# Redesigning an antibody Fv against a Corynebacterium DUF6457 protein

Our target was a DUF6457 domain-containing protein from Corynebacterium, possibly just one domain of it. The site lay mostly on helices, a surface rich in both acidic and basic side chains, and extended to the acidic C-terminal tail.

Here is the target: MGDFEKWLREASEAVGVDYEVLEPRINDLLDLTKHVAHGPSRPAAPLTAFLVGVSAGKASGSNEEMSAKALESIKSLVSIIEEKYPAAEE

And here is the starting antibody Fv: VH: QVQLLESGGGLVQPGGSLRLSCAASGFTFSDYAMSWVRQAPGKGLEWVSGIQVYEGTTYYADSVKGRFTISRDNSKNTLYLQMNSLRAEDTAVYYCARNRPYSSSFTLLAYWGQGTLVTVSS VL: QSVLTQPPSASGTPGQRVTISCSGSSSNIKIDIDSWYQQLPGTAPKLLIYKNNKRASGVPDRFSGSKSGTSASLAISGLQSEDEADYYCSAQDVSTNLAVFGGGTKLTVL

The predicted pose of the binder on its target:
Amino acid sequence: MGDFEKWLREASEAVGVDYEVLEPRINDLLDLTKHVAHGPSRPAAPLTAFLVGVSAGKASGSNEEMSAKALESIKSLVSIIEEKYPAAEE
Amino acid sequence: QVQLLESGGGLVQPGGSLRLSCAASGFTFSDYAMSWVRQAPGKGLEWVSGIQVYEGTTYYADSVKGRFTISRDNSKNTLYLQMNSLRAEDTAVYYCARNRPYSSSFTLLAYWGQGTLVTVSS
Amino acid sequence: QSVLTQPPSASGTPGQRVTISCSGSSSNIKIDIDSWYQQLPGTAPKLLIYKNNKRASGVPDRFSGSKSGTSASLAISGLQSEDEADYYCSAQDVSTNLAVFGGGTKLTVL
Repeated sequence: MGDFEKWLREASEAVGVDYEVLEPRINDLLDLTKHVAHGPSRPAAPLTAFLVGVSAGKASGSNEEMSAKALESIKSLVSIIEEKYPAAEE
Repeated sequence: QVQLLESGGGLVQPGGSLRLSCAASGFTFSDYAMSWVRQAPGKGLEWVSGIQVYEGTTYYADSVKGRFTISRDNSKNTLYLQMNSLRAEDTAVYYCARNRPYSSSFTLLAYWGQGTLVTVSS
Repeated sequence: QSVLTQPPSASGTPGQRVTISCSGSSSNIKIDIDSWYQQLPGTAPKLLIYKNNKRASGVPDRFSGSKSGTSASLAISGLQSEDEADYYCSAQDVSTNLAVFGGGTKLTVL
């Protein structure tokens, strides 16, 4: 287990959130931070991720439901960013 | 312009091994998630394996898990698929595909190669 | 067989509107259908629609996607003879991040 995963498991335990909420969303969150950094601004990236976490926590209590809500929020925010800050042609 | 060129296909006996390569050009290879997708003759598409950009995490369809290994060499701009313990049902055209920018979901396959044929036959 | 169900075939005449459906199990909230691919005979697949309703670069406006619950739909308006192809939906299993394709729909233009 690498330091990246080891830290995230430790952080999850410390804040009382099951790692299973985070694990399937890690790449989605990293995508979101790239979109924010290259669109609105780099300092907004961690703040936007915080909003996703709060939104997910307002869902019902299951790990699957919180993780799914996080994915929905990420997709919505990426869509807004792509519309307002279109990337260079792929 | 984005180009993906698969190679390494051919005829192999059941239980054999084969290594596919996908040479990439026209983009910063290390910035993109990549996939292998296969299509058996006369059949539909099957996503086989993917590799992420951030931590390089690899993913496999259940049909190939434990037998196939996806890897990439960013210094050579090349994606690989090592196929071991091949079976007749692995016979297919294998496509290399690249994700959209800033996108890790393997449903977002924006560019595809022309494919390389693998035939597994006694 | 596939966790995503598409009709095996569809047909229409030039100028018509055709829809192709894609559905996952109603009880499987882990499957997120979001993209469509076109495969012309003898060619590699091409991304048509991503993120439910966004057209890939170079795709004409007569192609559109929509989604409701566990089902998605590809619509082709103003059908043309060059639209004769196989069409595949694709979904992510949001818990494992694996991708899956639907079984495909062969569209015939009459």

Every structure and outcome was computed rather than measured, by predicting each complex and scoring its interface. Numbering runs sequentially along each chain, not by an antibody scheme. I will label binder residues VH or VL, so any unlabelled residue is the target's.

At the start, VH Y54 lay against target N27, L30, D31 and K34, while VH Y102 rested on K34, H35 and H38. Both VH Y54 and VH S104 hydrogen-bonded to D31. On the light chain, VL D32 paired with K75 and VL K51 with E82.

## Step 1: VH Y54W

We began with VH Y54W, which was predicted to weaken binding greatly. The tyrosine in CDR-H2 had combined helix packing with hydrogen bonds to D31 and the L30 backbone. With tryptophan, the complex could not be modelled reliably. Perhaps the larger ring, lacking a hydroxyl, could not reproduce that fit.

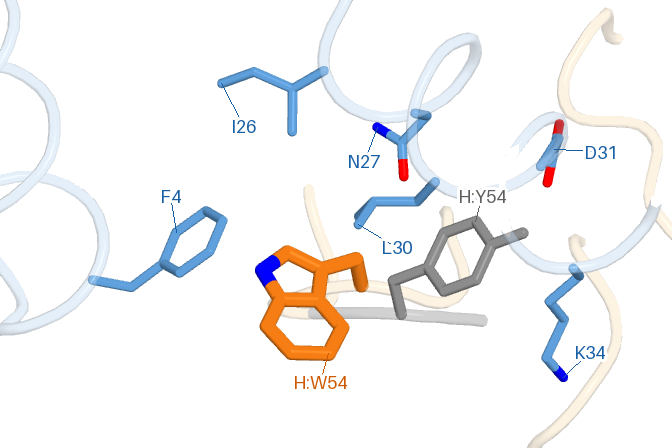
VH Y54W is shown near N27, L30, D31 and K34, with the old side chain gray, the new one orange and target residues blue. In every panel, a dashed line is a polar contact in that particular model; the text follows the consensus of the predictions, so the two can differ.

## Step 2: VH Y54S + VH Y102S + VL V94M

The calculation strongly disfavored VH Y54S + VH Y102S + VL V94M. Both rings flanking K34 were removed, along with a valine that touched L71, and no trustworthy arrangement emerged. Lost aromatic packing was a plausible cause, though the changes could not be separated.

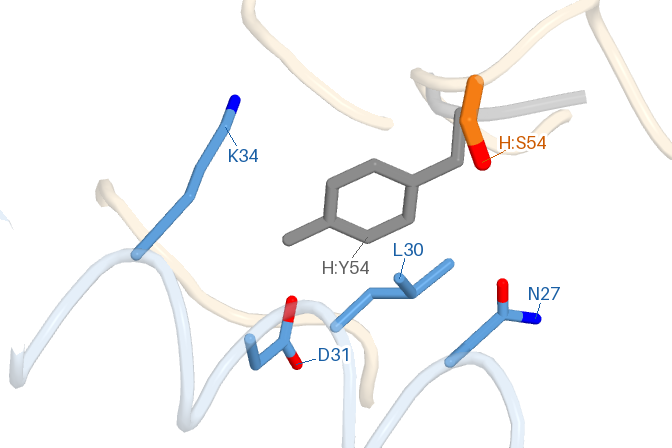
VH Y54S appears near N27, L30, D31 and K34, with the variant laid onto the earlier design's pose.

## Step 3: VH Q52A + VH Y54F

With VH Q52A + VH Y54F, the modelled interaction got much weaker. Alanine cut back a side chain that had touched N27, and phenylalanine removed the tyrosine's hydrogen-bonding hydroxyl. The binder's placement became uncertain, and either loss could have been responsible.

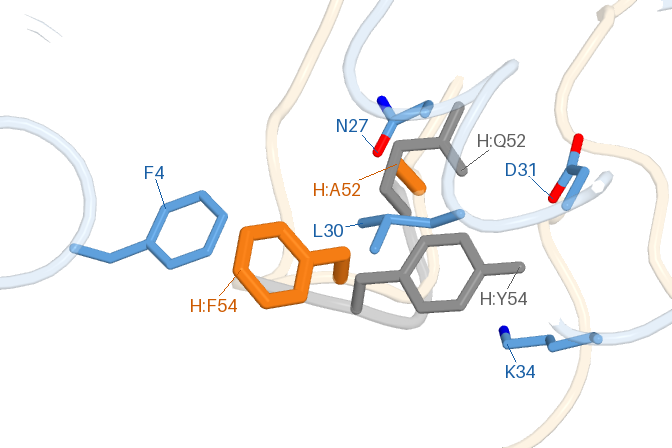
VH Q52A + VH Y54F are drawn with target F4, N27, L30, D31 and K34.

## Step 4: VL Q92R

VL Q92R was predicted to strengthen binding and was carried forward. In CDR-L3, glutamine had made no consistent contact, whereas arginine formed a salt bridge with D28. Its long reach and broad guanidinium group probably suited that spot, despite the positive R25 nearby. Elsewhere, VH Y32 gained a hydrogen bond to E90, and VL N97 lost one to R25.

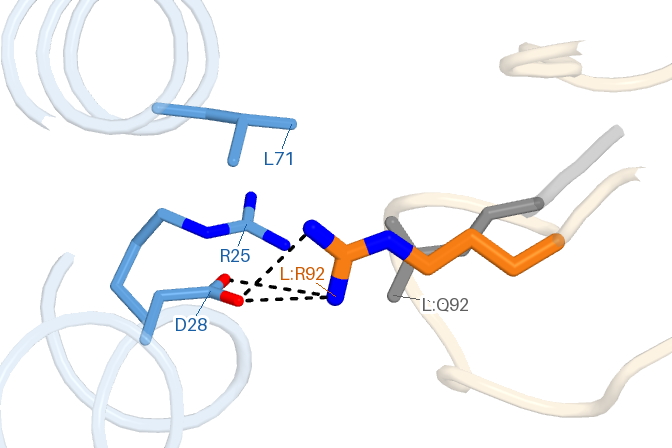
VL Q92R is shown with target R25, D28 and L71.

## Step 5: VH Y59H + VL D32N

By the score, VH Y59H + VL D32N was far inferior to the best design so far. The tyrosine had hydrogen-bonded to N27, and the aspartate had paired with K75. Shortening one and neutralizing the other may have undone both links, but the model was too uncertain to tell.

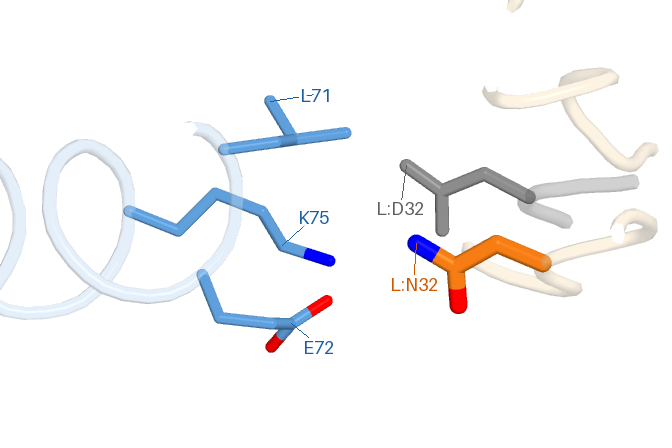
VL D32N is shown with target L71, E72 and K75.

## Step 6: VL S95N

VL S95N left predicted binding essentially unchanged and was not kept. Serine had only grazed E23 and P24, and asparagine did likewise while also brushing E64. The bond from VH Y32 to E90 disappeared. This seemed to be an edge position where either small polar residue would do.

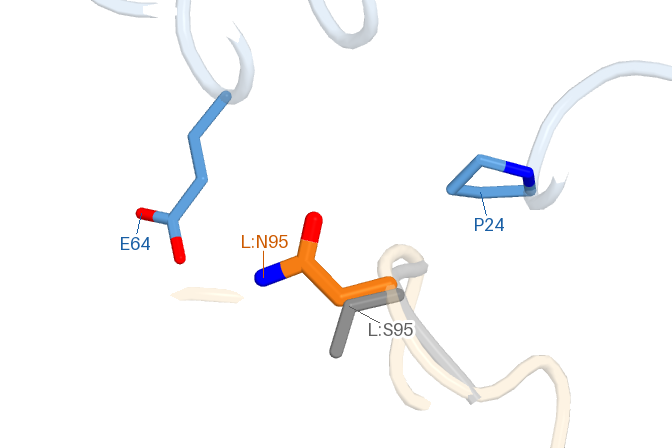
VL S95N appears beside target P24 and E64.

## Step 7: VH E55Q + VH Y102F + VL I31L

Next came VH E55Q + VH Y102F + VL I31L, which the calculation favored, and all three were retained. VH Q55 still touched F4, VH F102 kept the tyrosine's contacts with K34, H35 and H38, and VL L31, like its predecessor, had no lasting partner. VH R98 and VH Y111 actually lost bonds to E90, so the contacts did not explain the gain.

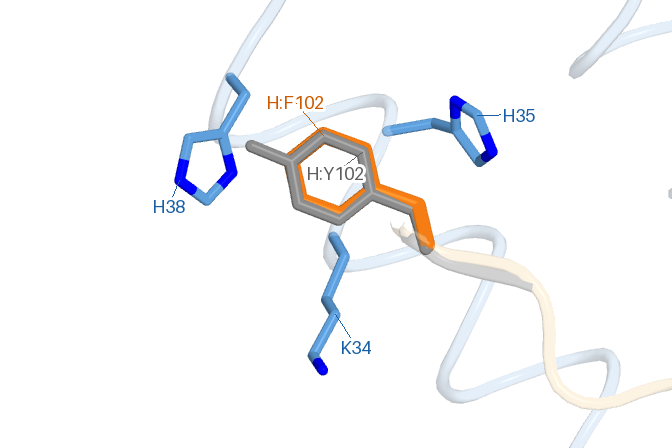
VH Y102F is drawn with target K34, H35 and H38.

## Step 8: VH P101R + VL D34E

The modelled interaction got stronger with VH P101R + VL D34E, and both changes were carried forward. Neither old residue was steadily engaging the target by then. VH R101 lay against E90 and made a backbone hydrogen bond to it, while VL E34, one carbon longer than aspartate, formed a salt bridge with K75. Salt bridges also appeared from VH R98 to E90 and VH R100 to E82. Better charge matching was the likely benefit, though neither change was tested alone.

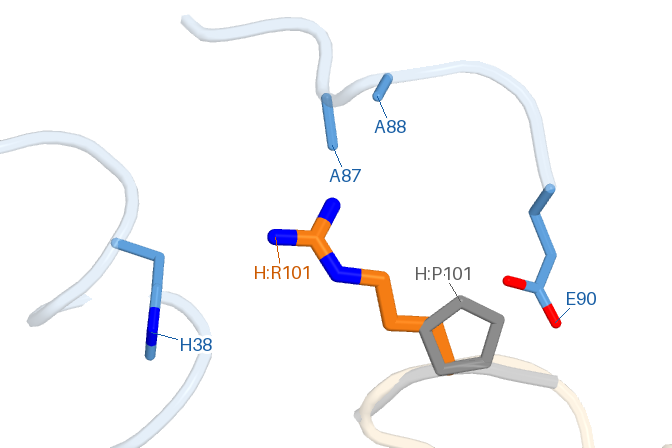
VH P101R is shown with target H38, A87, A88 and E90.

## Step 9: VH Y32G + VL S57R

VH Y32G + VL S57R was computed to be unfavorable. Glycine gave up a faint contact with E90, and arginine traded the serine's packing against E89 for a glancing touch of E90. VH Y54 also lost several helix contacts. Simply adding positive charge near the acidic tail was apparently not enough.

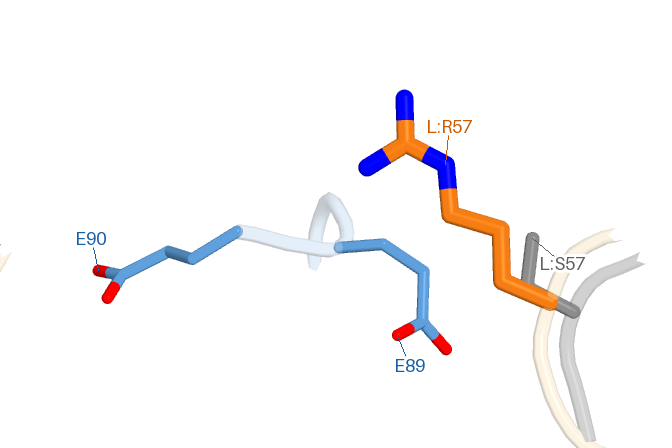
VL S57R appears with target E89 and E90.

## Step 10: VH N99R

On its own, VH N99R was predicted to weaken binding sharply. The CDR-H3 asparagine had just brushed E90, and arginine found no stable partner. VH R101 lost its backbone hydrogen bond to E90, suggesting that the bulkier residue disturbed the loop.

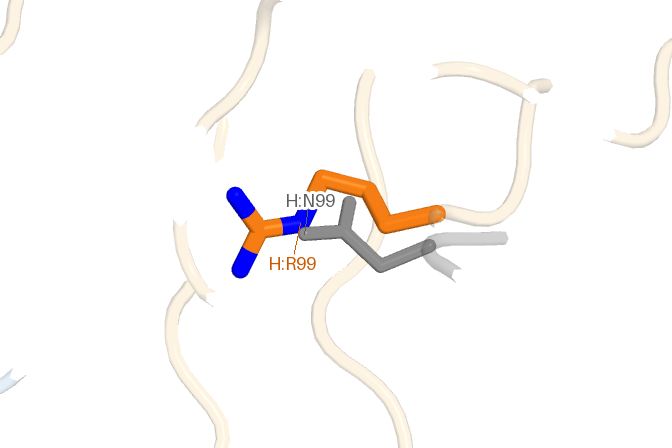
VH N99R is shown with no target residue close enough to draw.

## Step 11: VH F102L + VL K54Y

The pair VH F102L + VL K54Y was inferior by the score. Leucine held on to K34 and H35 but lost H38, while tyrosine replaced a salt bridge to E83 with a hydrogen bond. Either the smaller packing surface or the missing charge could have accounted for the decline.

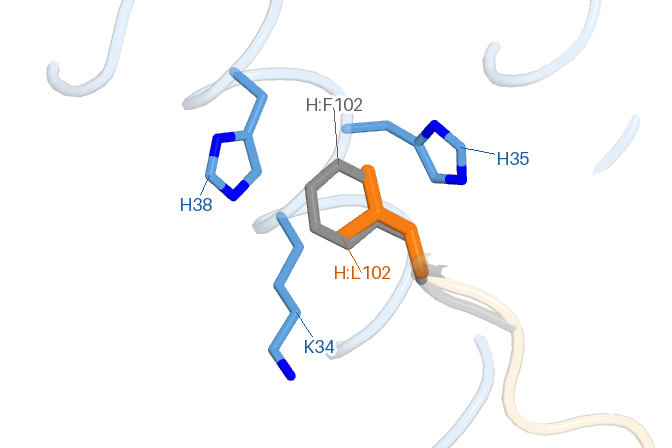
VH F102L is drawn with target K34, H35 and H38.

## Step 12: VH Y54L + VH F102I + VL D32K

VH Y54L + VH F102I + VL D32K was heavily disfavored by the calculation. No dependable complex was obtained, so we can only reason from the old contacts. Both rings around K34 became aliphatic, and an acidic partner of K75 became a lysine that would be expected to repel it.

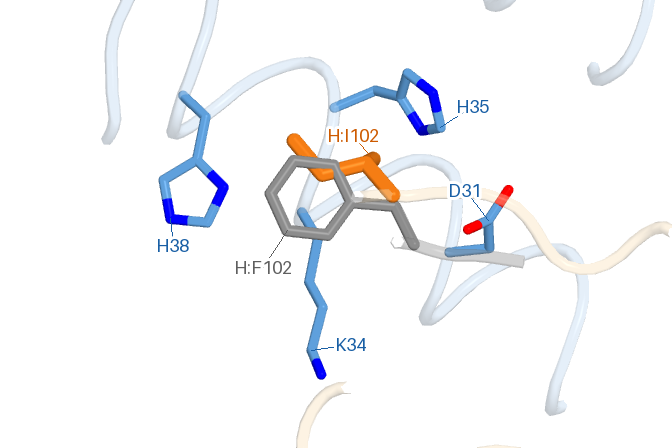
VH F102I is shown with target D31, K34, H35 and H38.

## Step 13: VH Q55D + VH S103N + VL R92I

After VH Q55D + VH S103N + VL R92I, the modelled interaction was far weaker. VH D55 left F4 and only skimmed N27, while VH N103 added faint contacts with H35 and E82 to the serine's slight touch of D31. VL I92 lost the D28 salt bridge and gained nothing, which probably contributed.

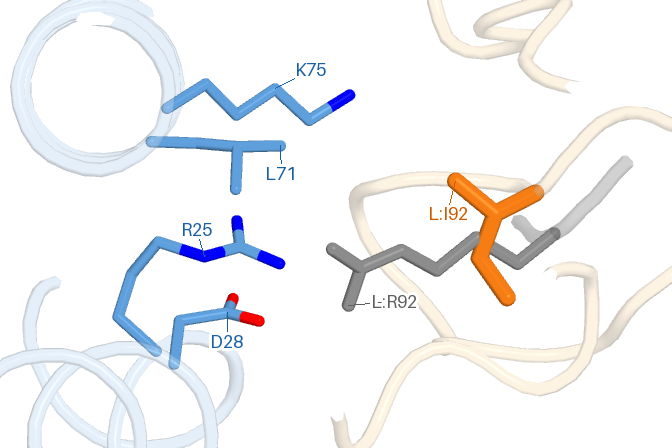
VL R92I appears with target R25, D28, L71 and K75.

## Step 14: VL D32L

The single change VL D32L was computed to be unfavorable. Leucine still lay against K75 but could not form the aspartate's salt bridge, and VL E34 lost its own bridge too. This lysine seemed better served by negative charge in CDR-L1 than by hydrophobic contact.

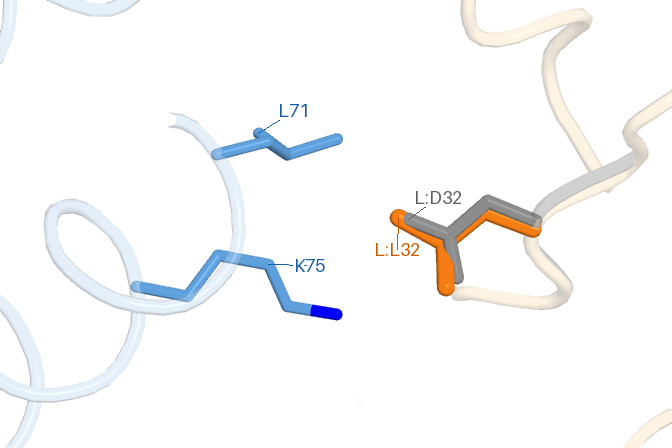
VL D32L is drawn beside target L71 and K75.

## Step 15: VL R92K

VL R92K was predicted to weaken binding greatly. Lysine kept the salt bridge with D28 and remained near R25, so charge alone did not explain arginine's value. Hydrogen bonds from VH F102 to H35 and from VL N97 to R25, the latter restored since step 4, were lost. Arginine's shape may have helped seat the wider interface.

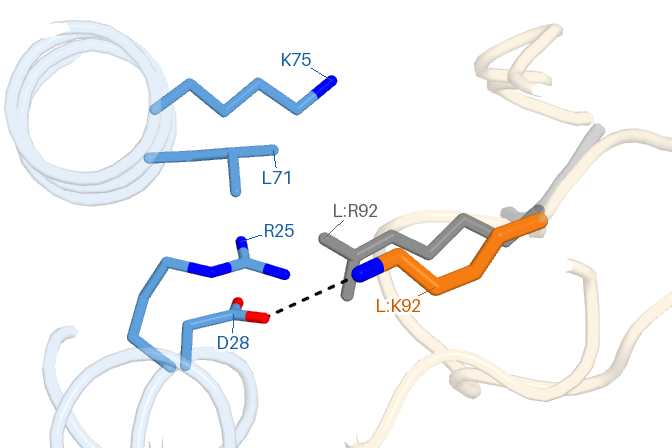
VL R92K is shown with target R25, D28, L71 and K75.

## Step 16: VH F102L + VL K54R + VL N97D

The calculation disfavored VH F102L + VL K54R + VL N97D. This time leucine reached H38 but lost the backbone hydrogen bond to H35. VL R54 paired with E82 instead of E83, and VL D97 exchanged bonds to P24 and R25 for one to N27. The new contacts apparently did not make up for the old.

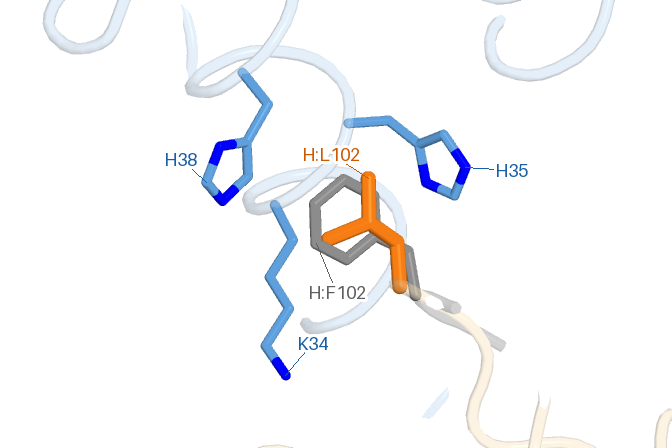
VH F102L appears beside target K34, H35 and H38.

## Step 17: VH Y54N + VH R100F

With VH Y54N + VH R100F, the modelled interaction got weaker. Neither new residue engaged the target consistently, so the tyrosine's helix contacts and the arginine's salt bridge to E82 both vanished. VL K54 picked up E82, which may have softened the loss.

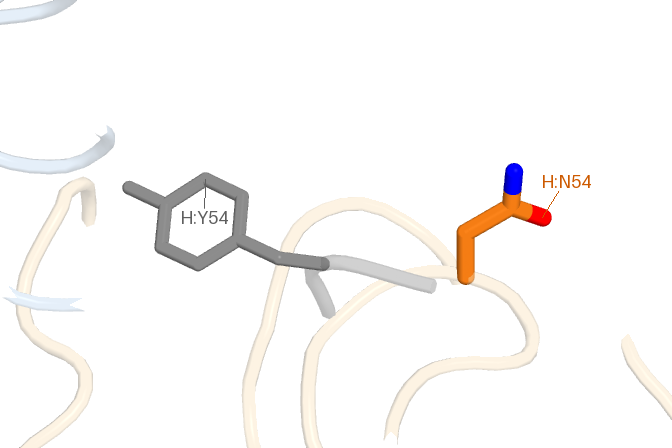
VH Y54N is shown with the old binder laid onto the new pose and no target residue close enough to draw.

## Step 18: VH D31E + VH S104I

VH D31E + VH S104I was far inferior by the score. The first change lost only a marginal contact with K34. The second replaced serine's hydrogen bonds to target D31 with packing against N27, D28 and D31, and several contacts shifted elsewhere. A bulky hydrophobic group probably suited that acidic patch poorly, although it was not tested alone.

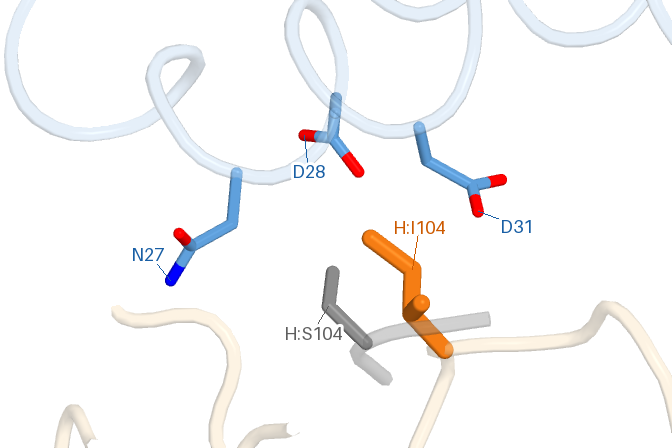
VH S104I is drawn with target N27, D28 and D31.

## The resulting design and what this target wants

The best design overall came from step 8 and carried VH E55Q + VH P101R + VH Y102F + VL I31L + VL D34E + VL Q92R. It was far superior to the start by the score, and its interface was predicted with confidence.

Here is its sequence: VH: QVQLLESGGGLVQPGGSLRLSCAASGFTFSDYAMSWVRQAPGKGLEWVSGIQVYQGTTYYADSVKGRFTISRDNSKNTLYLQMNSLRAEDTAVYYCARNRRFSSSFTLLAYWGQGTLVTVSS VL: QSVLTQPPSASGTPGQRVTISCSGSSSNIKLDIESWYQQLPGTAPKLLIYKNNKRASGVPDRFSGSKSGTSASLAISGLQSEDEADYYCSARDVSTNLAVFGGGTKLTVL

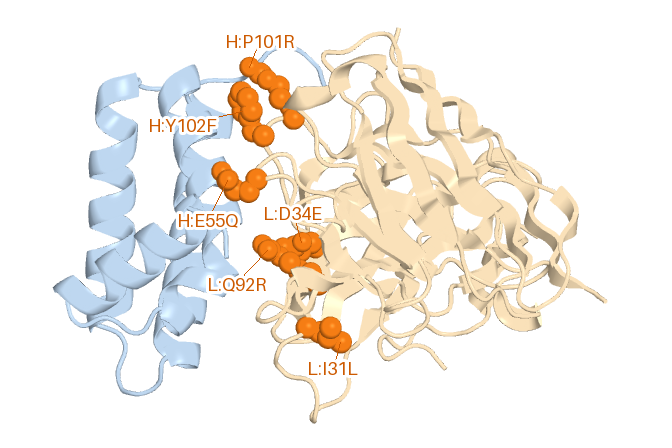
The whole final complex is shown with the target pale blue, the binder pale orange and side chains that differ from the start as orange spheres.

So what should we take away? Along the helix from N27 to H38, the predictions favored two aromatic residues, VH Y54 and VH F102, with the small, polar VH S104 bonding to target D31. Every variant that replaced VH Y54 or removed the ring at VH 102 fared worse, although most carried other changes too.

Around that core, the predictions favored well-placed charges: acidic VL D32 and VL E34 facing K75, and basic residues in CDR-H3 and CDR-L2 facing E82, E83 and E90. The clearest single preference was for arginine at VL 92, opposite D28, where even lysine was no substitute.

The calculations argued against swapping those rings for smaller side chains, enlarging VH Y54 to tryptophan, or putting hydrophobic groups where salt bridges and hydrogen bonds had been. They also argued against adding a charge that finds no partner, as at VH 99.